Mutating a three-helix minibinder against a Burkholderiaceae phasin

The surface this binder covers is mostly helical: one long, largely hydrophobic face near the target's N-terminus, plus a second stretch from later in the chain. The target is a phasin protein from Burkholderiaceae, possibly just one domain of it, and the binder is a 92-residue minibinder with three helices. The structures are computed, and every effect on binding comes from a calculation on the interface, with no experiment behind it.

Target sequence: MTTNDEMLLRSMTALVSAHSKAISRFGANVVVMTKFLEAVLPQLSGAQIERTVQAFRAQIGEAMAVADADAGVLPGEYRATLIEQSNVLLNRLGGNAPPASTSSH

Starting binder: DRTLRKARELLERLRGQARFFRSMAPRAGGGPALDKEIREVEAAVEDLASLIGSLSPEAREIATEMIRQTRPTLAIARALAREYRRRARRRR

Here is the predicted structure of the unmutated complex.
Amino acid sequence: MTTNDEMLLRSMTALVSAHSKAISRFGANVVVMTKFLEAVLPQLSGAQIERTVQAFRAQIGEAMAVADADAGVLPGEYRATLIEQSNVLLNRLGGNAPPASTSSH
Amino acid sequence: DRTLRKARELLERLRGQARFFRSMAPRAGGGPALDKEIREVEAAVEDLASLIGSLSPEAREIATEMIRQTRPTLAIARALAREYRRRARRRR
Repeated sequence: MTTNDEMLLRSMTALVSAHSKAISRFGANVVVMTKFLEAVLPQLSGAQIERTVQAFRAQIGEAMAVADADAGVLPGEYRATLIEQSNVLLNRLGGNAPPASTSSH
Repeated sequence: DRTLRKARELLERLRGQARFFRSMAPRAGGGPALDKEIREVEAAVEDLASLIGSLSPEAREIATEMIRQTRPTLAIARALAREYRRRARRRR
């Protein structure tokens, strides 16, 4: 039964399936992390937000170091997107702070 | 050719998956390593690549493009796994 055409289509189908599984798991992880973040941020005090921002900046710095180590293999937009999305989150953390100090930013 | 038509359909599915992944990659954070899923993708790429030498020119072009479309996914996934392992080694 097995032909070269059947082997080809079976191999291509397996690749599509494996790729779909990996991407679906990434997507589900993103949704879970986003939802957890949306639940946590309104409950943080200003002091907790400040400590979180400091830790987050350090962790993003480490992620950028990993991206720099893989610059020859990673899409060029990966590092730029880390910076852009980290800034979006940092602005949201400042926007979720109590409104007592709007002129400090 | 029916085989080539099906192969093109599979390529277009993979392209759609790659576009979806690129649209969500900015939001991908450090999560659990996906080592098993990454190895499954790598094995499937190696299996398809092993067939390329025996393919007609049209089929070879399709298979090559499918492999090309998976490379950004693997590169990003490996970088995230390295970052995750680096964090796991730190005290605290």

Each step mutates the reference, meaning the best design so far, and is compared with it. Mutations are always in the binder.

The first step is Arg86Lys with Arg90Asn, both near the end of helix 3. Predicted affinity for the target: about maintained. Arg86 only grazes the target's Glu62 and Val66, while Arg90 forms a salt bridge with Glu62. Neither replacement keeps a steady contact, which suggests that this peripheral bridge contributes little. The starting design remains the reference.

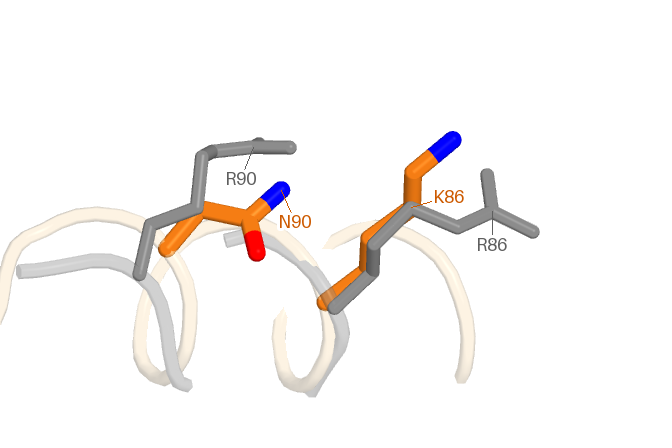
Arg86Lys and Arg90Asn, with the old binder overlaid on the new pose, old side chains gray and new ones orange; target residues, blue in these close-ups, are too distant to be drawn here. These views use one predicted model apiece and draw its polar contacts as dashes; the text goes by what most predictions agree on, which may be fewer bonds.

Once Leu14Val in helix 1 and Asp47Pro in helix 2 are in the sequence, affinity is predicted to be essentially unchanged. Valine touches the target's Val16 and His19 just as leucine does. Proline gives up the aspartate's hydrogen bond to target Ser11, although binder Leu48 now leans on that serine. Losses and gains may cancel, and neither mutation is kept.

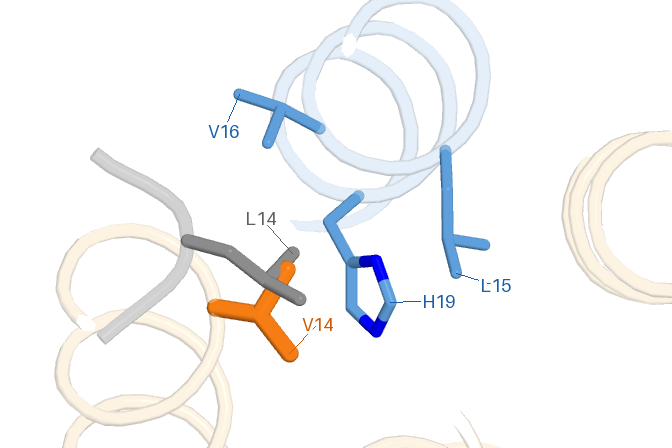
Leu14Val beside target Leu15, Val16 and His19.

Should Leu10Ala in helix 1 and Ala79Phe in helix 3 be adopted, the model has the target held more tightly. Position 10 loses most of its contact with the target's Met12, Thr13 and Val16. At 79, however, alanine reaches only target Leu74, whereas the phenyl ring spreads across Val66, Ala67, Asp70, Leu74 and Tyr78. Covering that mostly nonpolar patch is the likely source of the gain, though this step cannot separate the mutations. Both enter the reference.

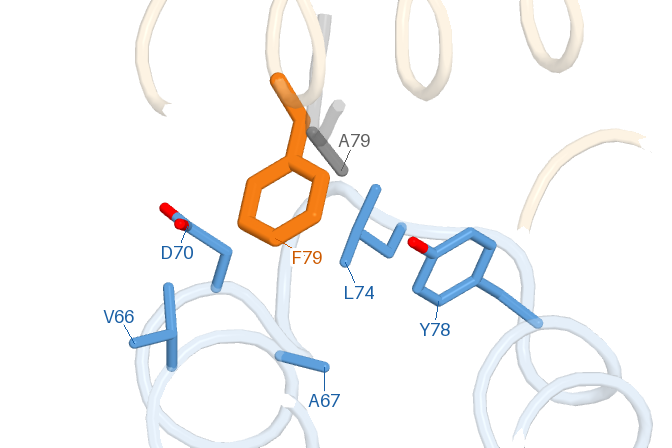
Ala79Phe among target Val66, Ala67, Asp70, Leu74 and Tyr78.

With Lys6Arg, early in helix 1, the binder is expected to bind much as before. Either side chain lies against the target's Leu9, presumably through its aliphatic stem, so the type of charged tip seems to matter little. Lys6 stays.

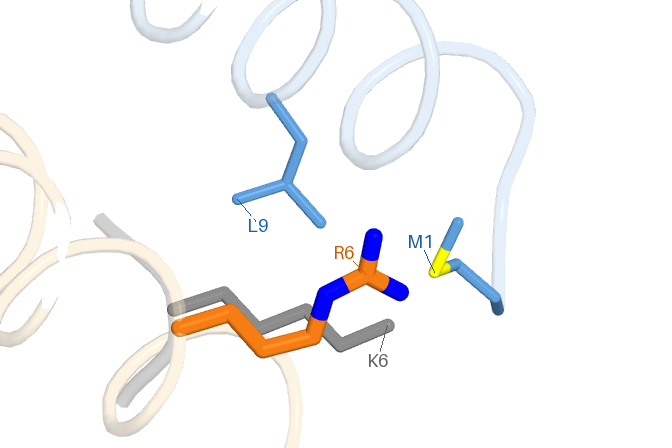
Lys6Arg near target Met1 and Leu9.

Next come Gly29Leu, in the loop after helix 1, and Phe79Ala. Predicted affinity: worsened. Leucine finds the target's Met33, but alanine at 79 keeps only Leu74 and Tyr78, leaving Val66, Ala67 and Asp70. A salt bridge from binder Arg22 to target Glu77 also disappears. Removing the ring is a plausible cause, and so is replacing a flexible loop glycine. The reference stands.

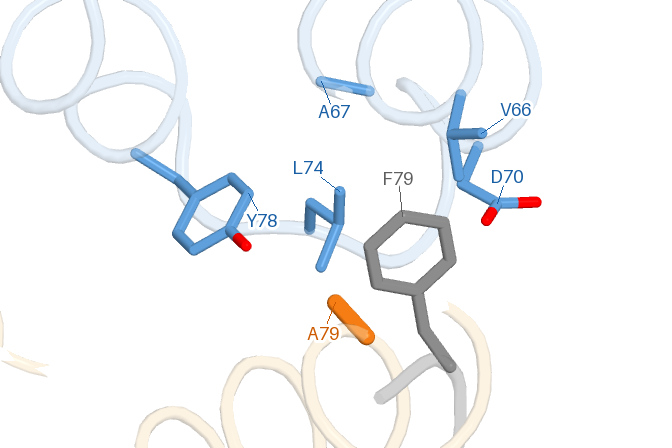
Phe79Ala with target Val66, Ala67, Asp70, Leu74 and Tyr78.

Once Pro26Ser at the end of helix 1 and Glu37Ile in helix 2 are in place, computed affinity is lower. Serine still meets the target's Tyr78, Thr81 and Leu82, though it is more polar and less rigid than proline. Isoleucine stays against target Lys21 and Ala22 but cannot form the glutamate's salt bridge with Arg25. An acid suits this basic spot, so the lost bridge may be part of the cost. Both mutations are dropped.

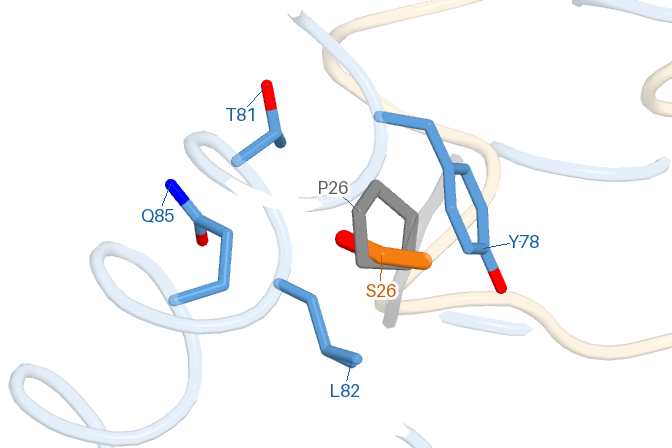
Pro26Ser beside target Tyr78, Thr81, Leu82 and Gln85.

Should Ala77Lys and Phe79Val, both in helix 3, be adopted, the target is predicted to be held far more weakly. The model no longer places the binder reliably, so there are no new contacts to interpret. In the reference, Ala77 sits against the target's Phe26, where a long, charged lysine could be hard to accommodate, and valine is much smaller than the ring at 79. Neither is carried forward.

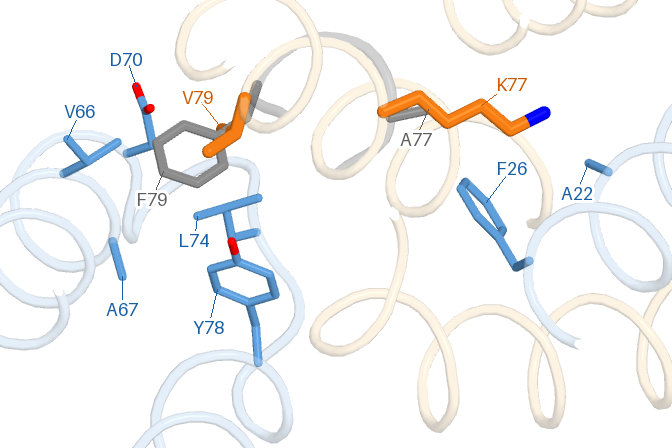
Phe79Val and Ala77Lys with target Ala22, Phe26, Val66, Asp70, Leu74 and Tyr78.

With Ala10Leu and Thr73Asp, the binder may well bind more avidly, according to the prediction. The restored leucine again covers the target's Met12, Thr13 and Val16, which alanine hardly reaches. In helix 3, Asp73 hydrogen bonds to target His19 as threonine does, and a carboxylate is a good partner for a histidine. Either change could be responsible, and the pair becomes part of the reference.

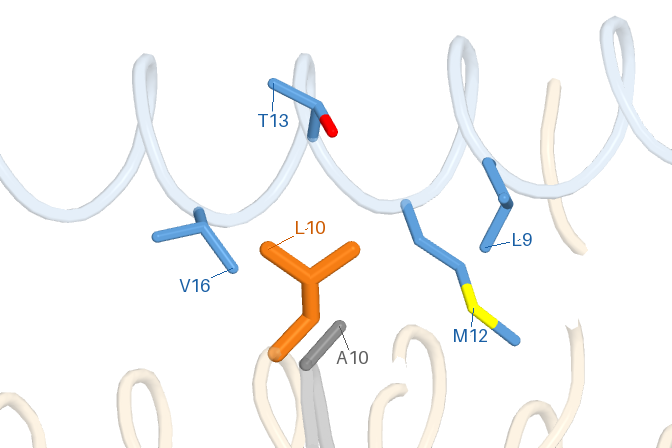
Ala10Leu against target Leu9, Met12, Thr13 and Val16.

The following step pairs Leu10Met with Gln17Tyr, both in helix 1. Modelled affinity for the target: worsened. Methionine keeps the target's Met12 and Thr13 but loses Val16. Tyrosine rests on target Val16, Ser20 and Ile23, without the hydrogen bonds that glutamine makes to His19 and the Val16 backbone. Poorer packing and lost polar pairing could both contribute, and Leu10 and Gln17 remain.

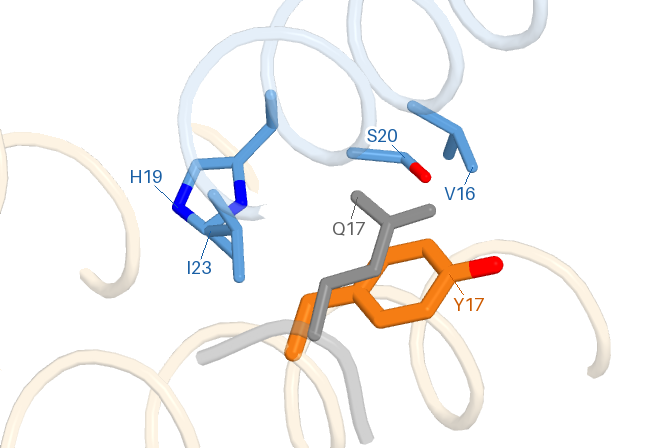
Gln17Tyr with target Val16, His19, Ser20 and Ile23.

Once Phe79Val is in the sequence by itself, affinity is predicted to be lower. Valine retains the target's Asp70 and Leu74 but falls short of Val66, Ala67 and Tyr78, and neighboring binder Leu80 also loses Tyr78. This isolates the value of Phe79, which stays: being hydrophobic is apparently not enough without the reach to span the patch. The milder loss also hints that Lys77 added to the earlier collapse, although the reference has changed since then.

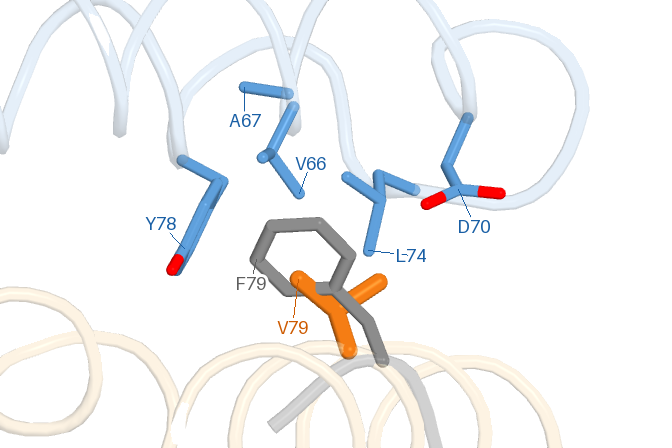
Phe79Val with target Val66, Ala67, Asp70, Leu74 and Tyr78.

Should Pro26Gly and Ala75Val be adopted, the calculation has the target held more weakly. Valine in helix 3 adds the target's Leu74 and Pro75 to alanine's contact with Val73. Glycine, though, makes only faint contact with target Tyr78, Thr81 and Leu82, where the proline ring nestles. Both replacements of Pro26 appear in weaker designs, which argues for proline, but each has a companion mutation. The reference is unchanged.

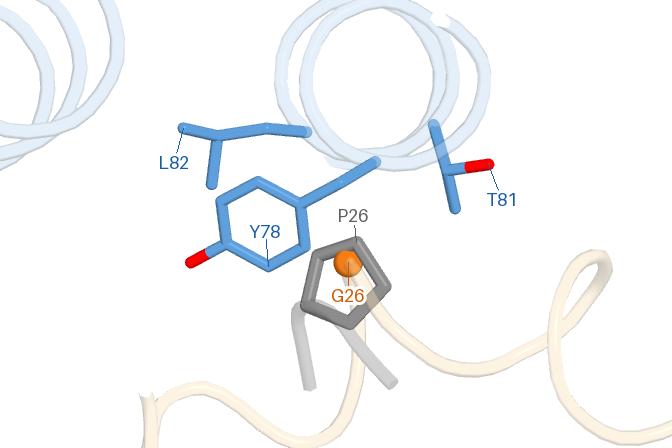
Pro26Gly near target Tyr78, Thr81 and Leu82.

With Leu14Ile alone, the binder is expected to bind more avidly. Isoleucine keeps the target's Val16 and His19 and adds Leu15, which binder Val45 now touches too. The two residues are the same size, so the gain probably comes from shape. Branching near the backbone may not be the whole answer, since valine here, alongside Asp47Pro, brought no gain. Ile14 joins the reference.

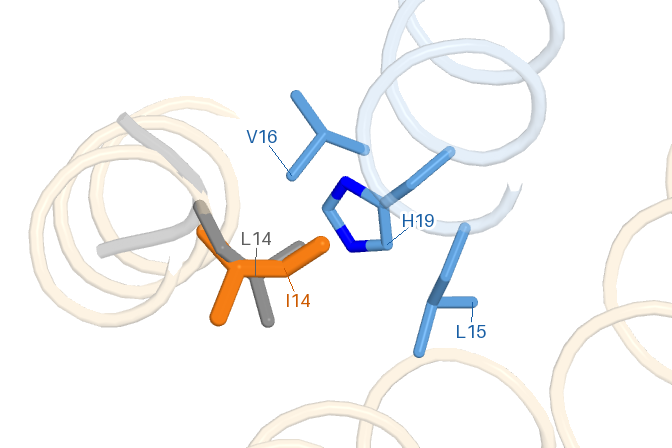
Leu14Ile against target Leu15, Val16 and His19.

Then come Arg27Tyr and Gly29Glu, where helix 1 runs into the loop. Predicted affinity: worsened. Tyrosine reproduces arginine's contacts with the target's Val30 and Gln85, hydrogen bond included, while glutamate only brushes target Phe26. The visible losses are mainly next door, in the backbone hydrogen bonds from binder Ser23 to target Gln85 and binder Ala28 to target Asn29. This corner may be sitting differently, and neither mutation is kept.

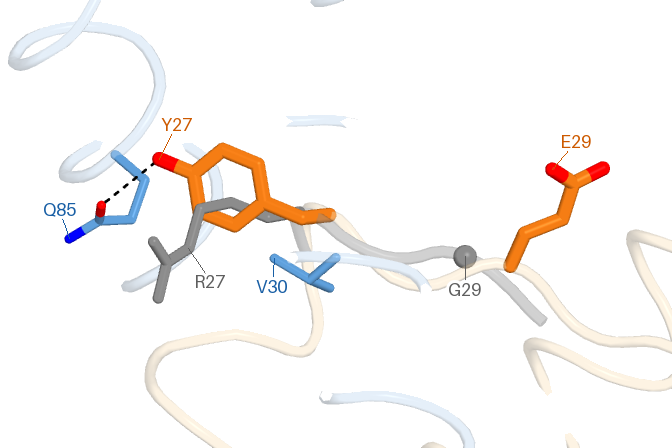
Arg27Tyr and Gly29Glu with target Val30 and Gln85.

Once Ile14Leu and Phe79Ile are in, computed affinity is much lower. Leu14 now holds only the target's His19, and Ile79 reaches Val66, Asp70 and Leu74 but misses Ala67 and Tyr78. The backbone hydrogen bonds of binder Ser23 and Ala28 vanish again. Two separate hydrophobic sites are thinned together, which could account for the size of the drop. Ile14 and Phe79 stay.

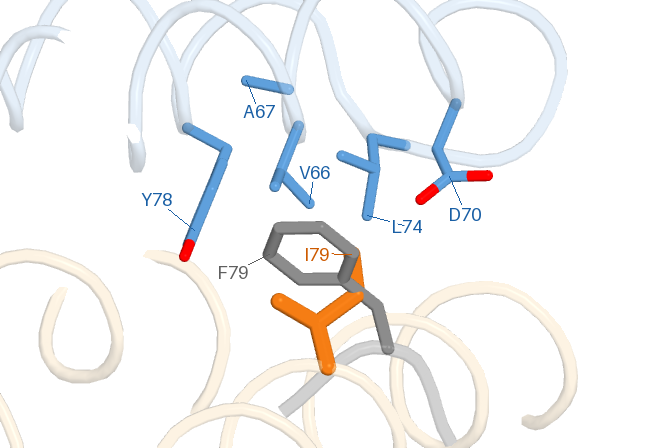
Phe79Ile among target Val66, Ala67, Asp70, Leu74 and Tyr78.

Should Arg27Tyr be adopted on its own, the target is predicted to be held more weakly. So this mutation carries a cost even without Glu29. Its contacts with the target's Val30 and Gln85 look the same as arginine's and do not explain why. The one clue is that binder Ser23 again loses its backbone bond to Gln85, perhaps because a stiff ring adapts less well than arginine. Arg27 is retained.

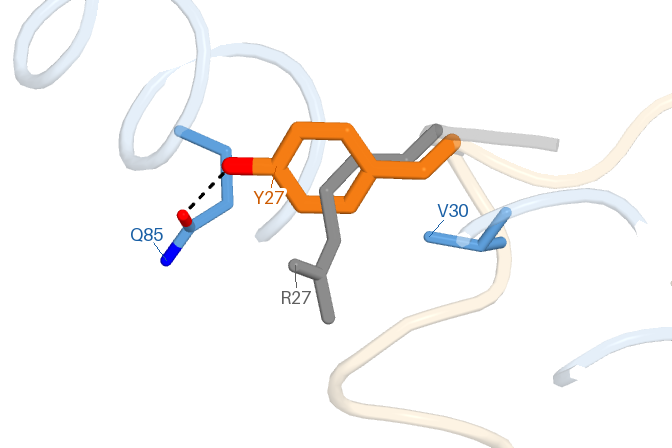
Arg27Tyr beside target Val30 and Gln85.

With Ala18Arg and Phe20Leu, both in helix 1, the modelled binder binds far less avidly. Position 18 has only a marginal contact with the target's His19 either way, and Leu20 actually meets target Ile23 better than phenylalanine does. The direct contacts therefore do not explain the drop. Farther along, binder Ser23 and Ala28 lose their backbone bonds and Ala25 leaves target Tyr78, so the end of the helix may have shifted. Both mutations are discarded.

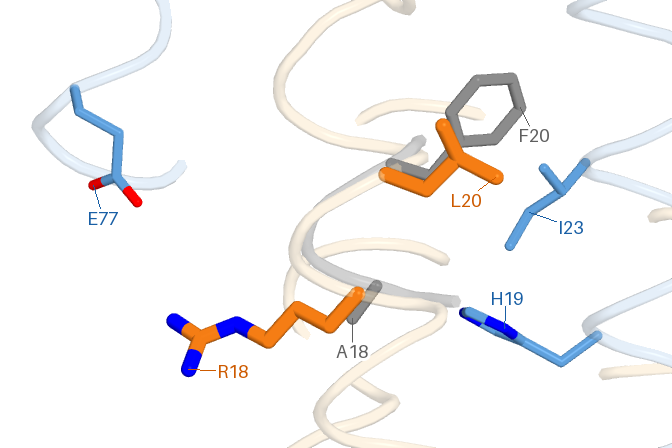
Phe20Leu and Ala18Arg with target His19, Ile23 and Glu77.

Lys6Arg now comes up on the current reference. Predicted affinity for the target: about maintained. Arginine again takes over lysine's contact with the target's Leu9 and adds nothing, so the position looks tolerant of this swap in both backgrounds. The reference keeps lysine.

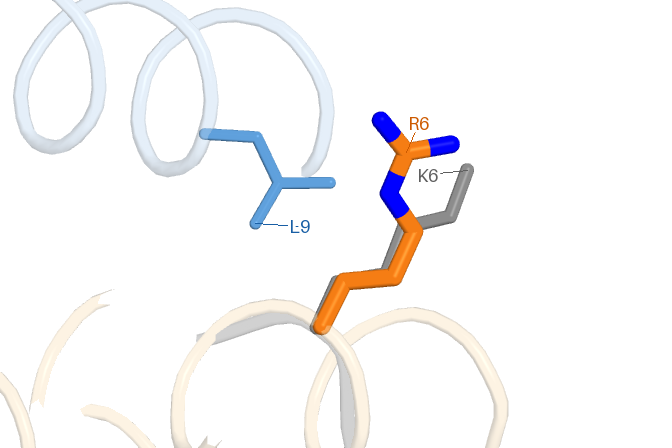
Lys6Arg next to target Leu9.

Once Ala28Phe and Phe79Tyr are in the sequence, affinity is expected to be much lower. Phe28 touches the target's Ile23, Phe26, Gly27 and Val30, but alanine's backbone bond to Asn29 is gone. Tyr79 gains a hydrogen bond to the backbone of target Ala63 while losing Ala67, and binder Ser23, Met24 and Leu80 each shed a contact. Extra bulk may be displacing a close fit at either site, and neither mutation is taken up.

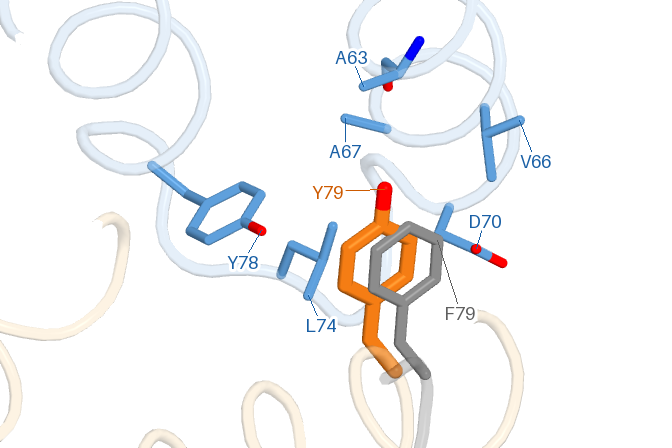
Phe79Tyr with target Ala63, Val66, Ala67, Asp70, Leu74 and Tyr78.

Should Ala25Leu in helix 1 and Leu51Phe in helix 2 be adopted, the prediction is that the target is held far more weakly. Leu25 meets the target's Tyr78 just as alanine does, and Phe51 extends from target Met7 to Leu8 and Ser11. Despite that added coverage, binder Ser23 and Ala28 lose their backbone bonds. Crowding at position 25 is one possible reason, but the two effects are not separated. The reference stands.

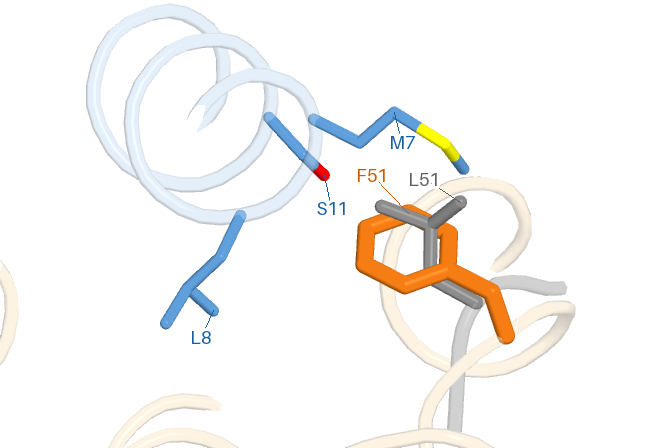
Leu51Phe with target Met7, Leu8 and Ser11.

The best design overall is the reference reached with Leu14Ile. It differs from the start by Leu14Ile, Thr73Asp and Ala79Phe, with position 10 back at leucine. Its modelled interface is confident, and it is predicted to bind far better than the starting design.

Final binder: DRTLRKARELLERIRGQARFFRSMAPRAGGGPALDKEIREVEAAVEDLASLIGSLSPEAREIATEMIRQTRPDLAIARFLAREYRRRARRRR

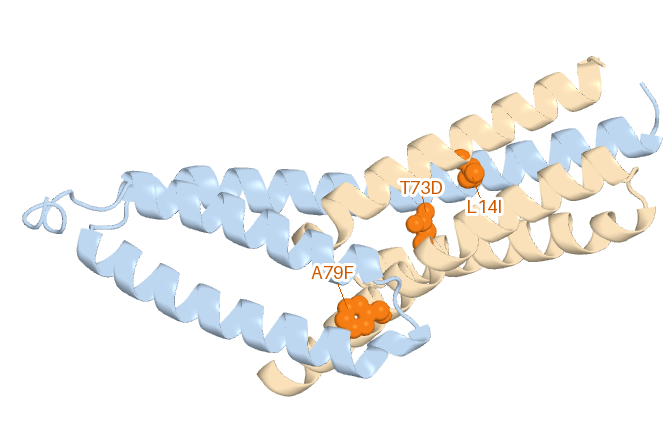
The whole final complex, with the target pale blue, the binder pale orange and the side chains that differ from the start as orange spheres.

What the predictions favor against this target is well-fitted hydrophobic coverage of two areas. Binder position 79 does best as phenylalanine, spanning the target's patch from Val66 to Tyr78. Along the target's N-terminal helix, they favor isoleucine at 14 against Leu15, Val16 and His19, and leucine at 10 over Met12, Thr13 and Val16. Phe79 and Ile14 are each backed by a single mutation, whereas Leu10 is tested only in pairs.

The favored polar partners, also inferred from paired mutations, are binder Gln17 and Asp73 for target His19, and binder Glu37 for target Arg25. Around the end of helix 1, the predictions prefer small Ala25 and Ala28, rigid Pro26, Arg27 and flexible Gly29, an arrangement that keeps backbone hydrogen bonds to target Gln85 and Asn29. They argue against smaller side chains at 79 and tyrosine at 27, and more tentatively against lysine at 77, tyrosine at 79 and added bulk near the end of helix 1. The swaps tried at binder positions 6, 86 and 90 make little predicted difference.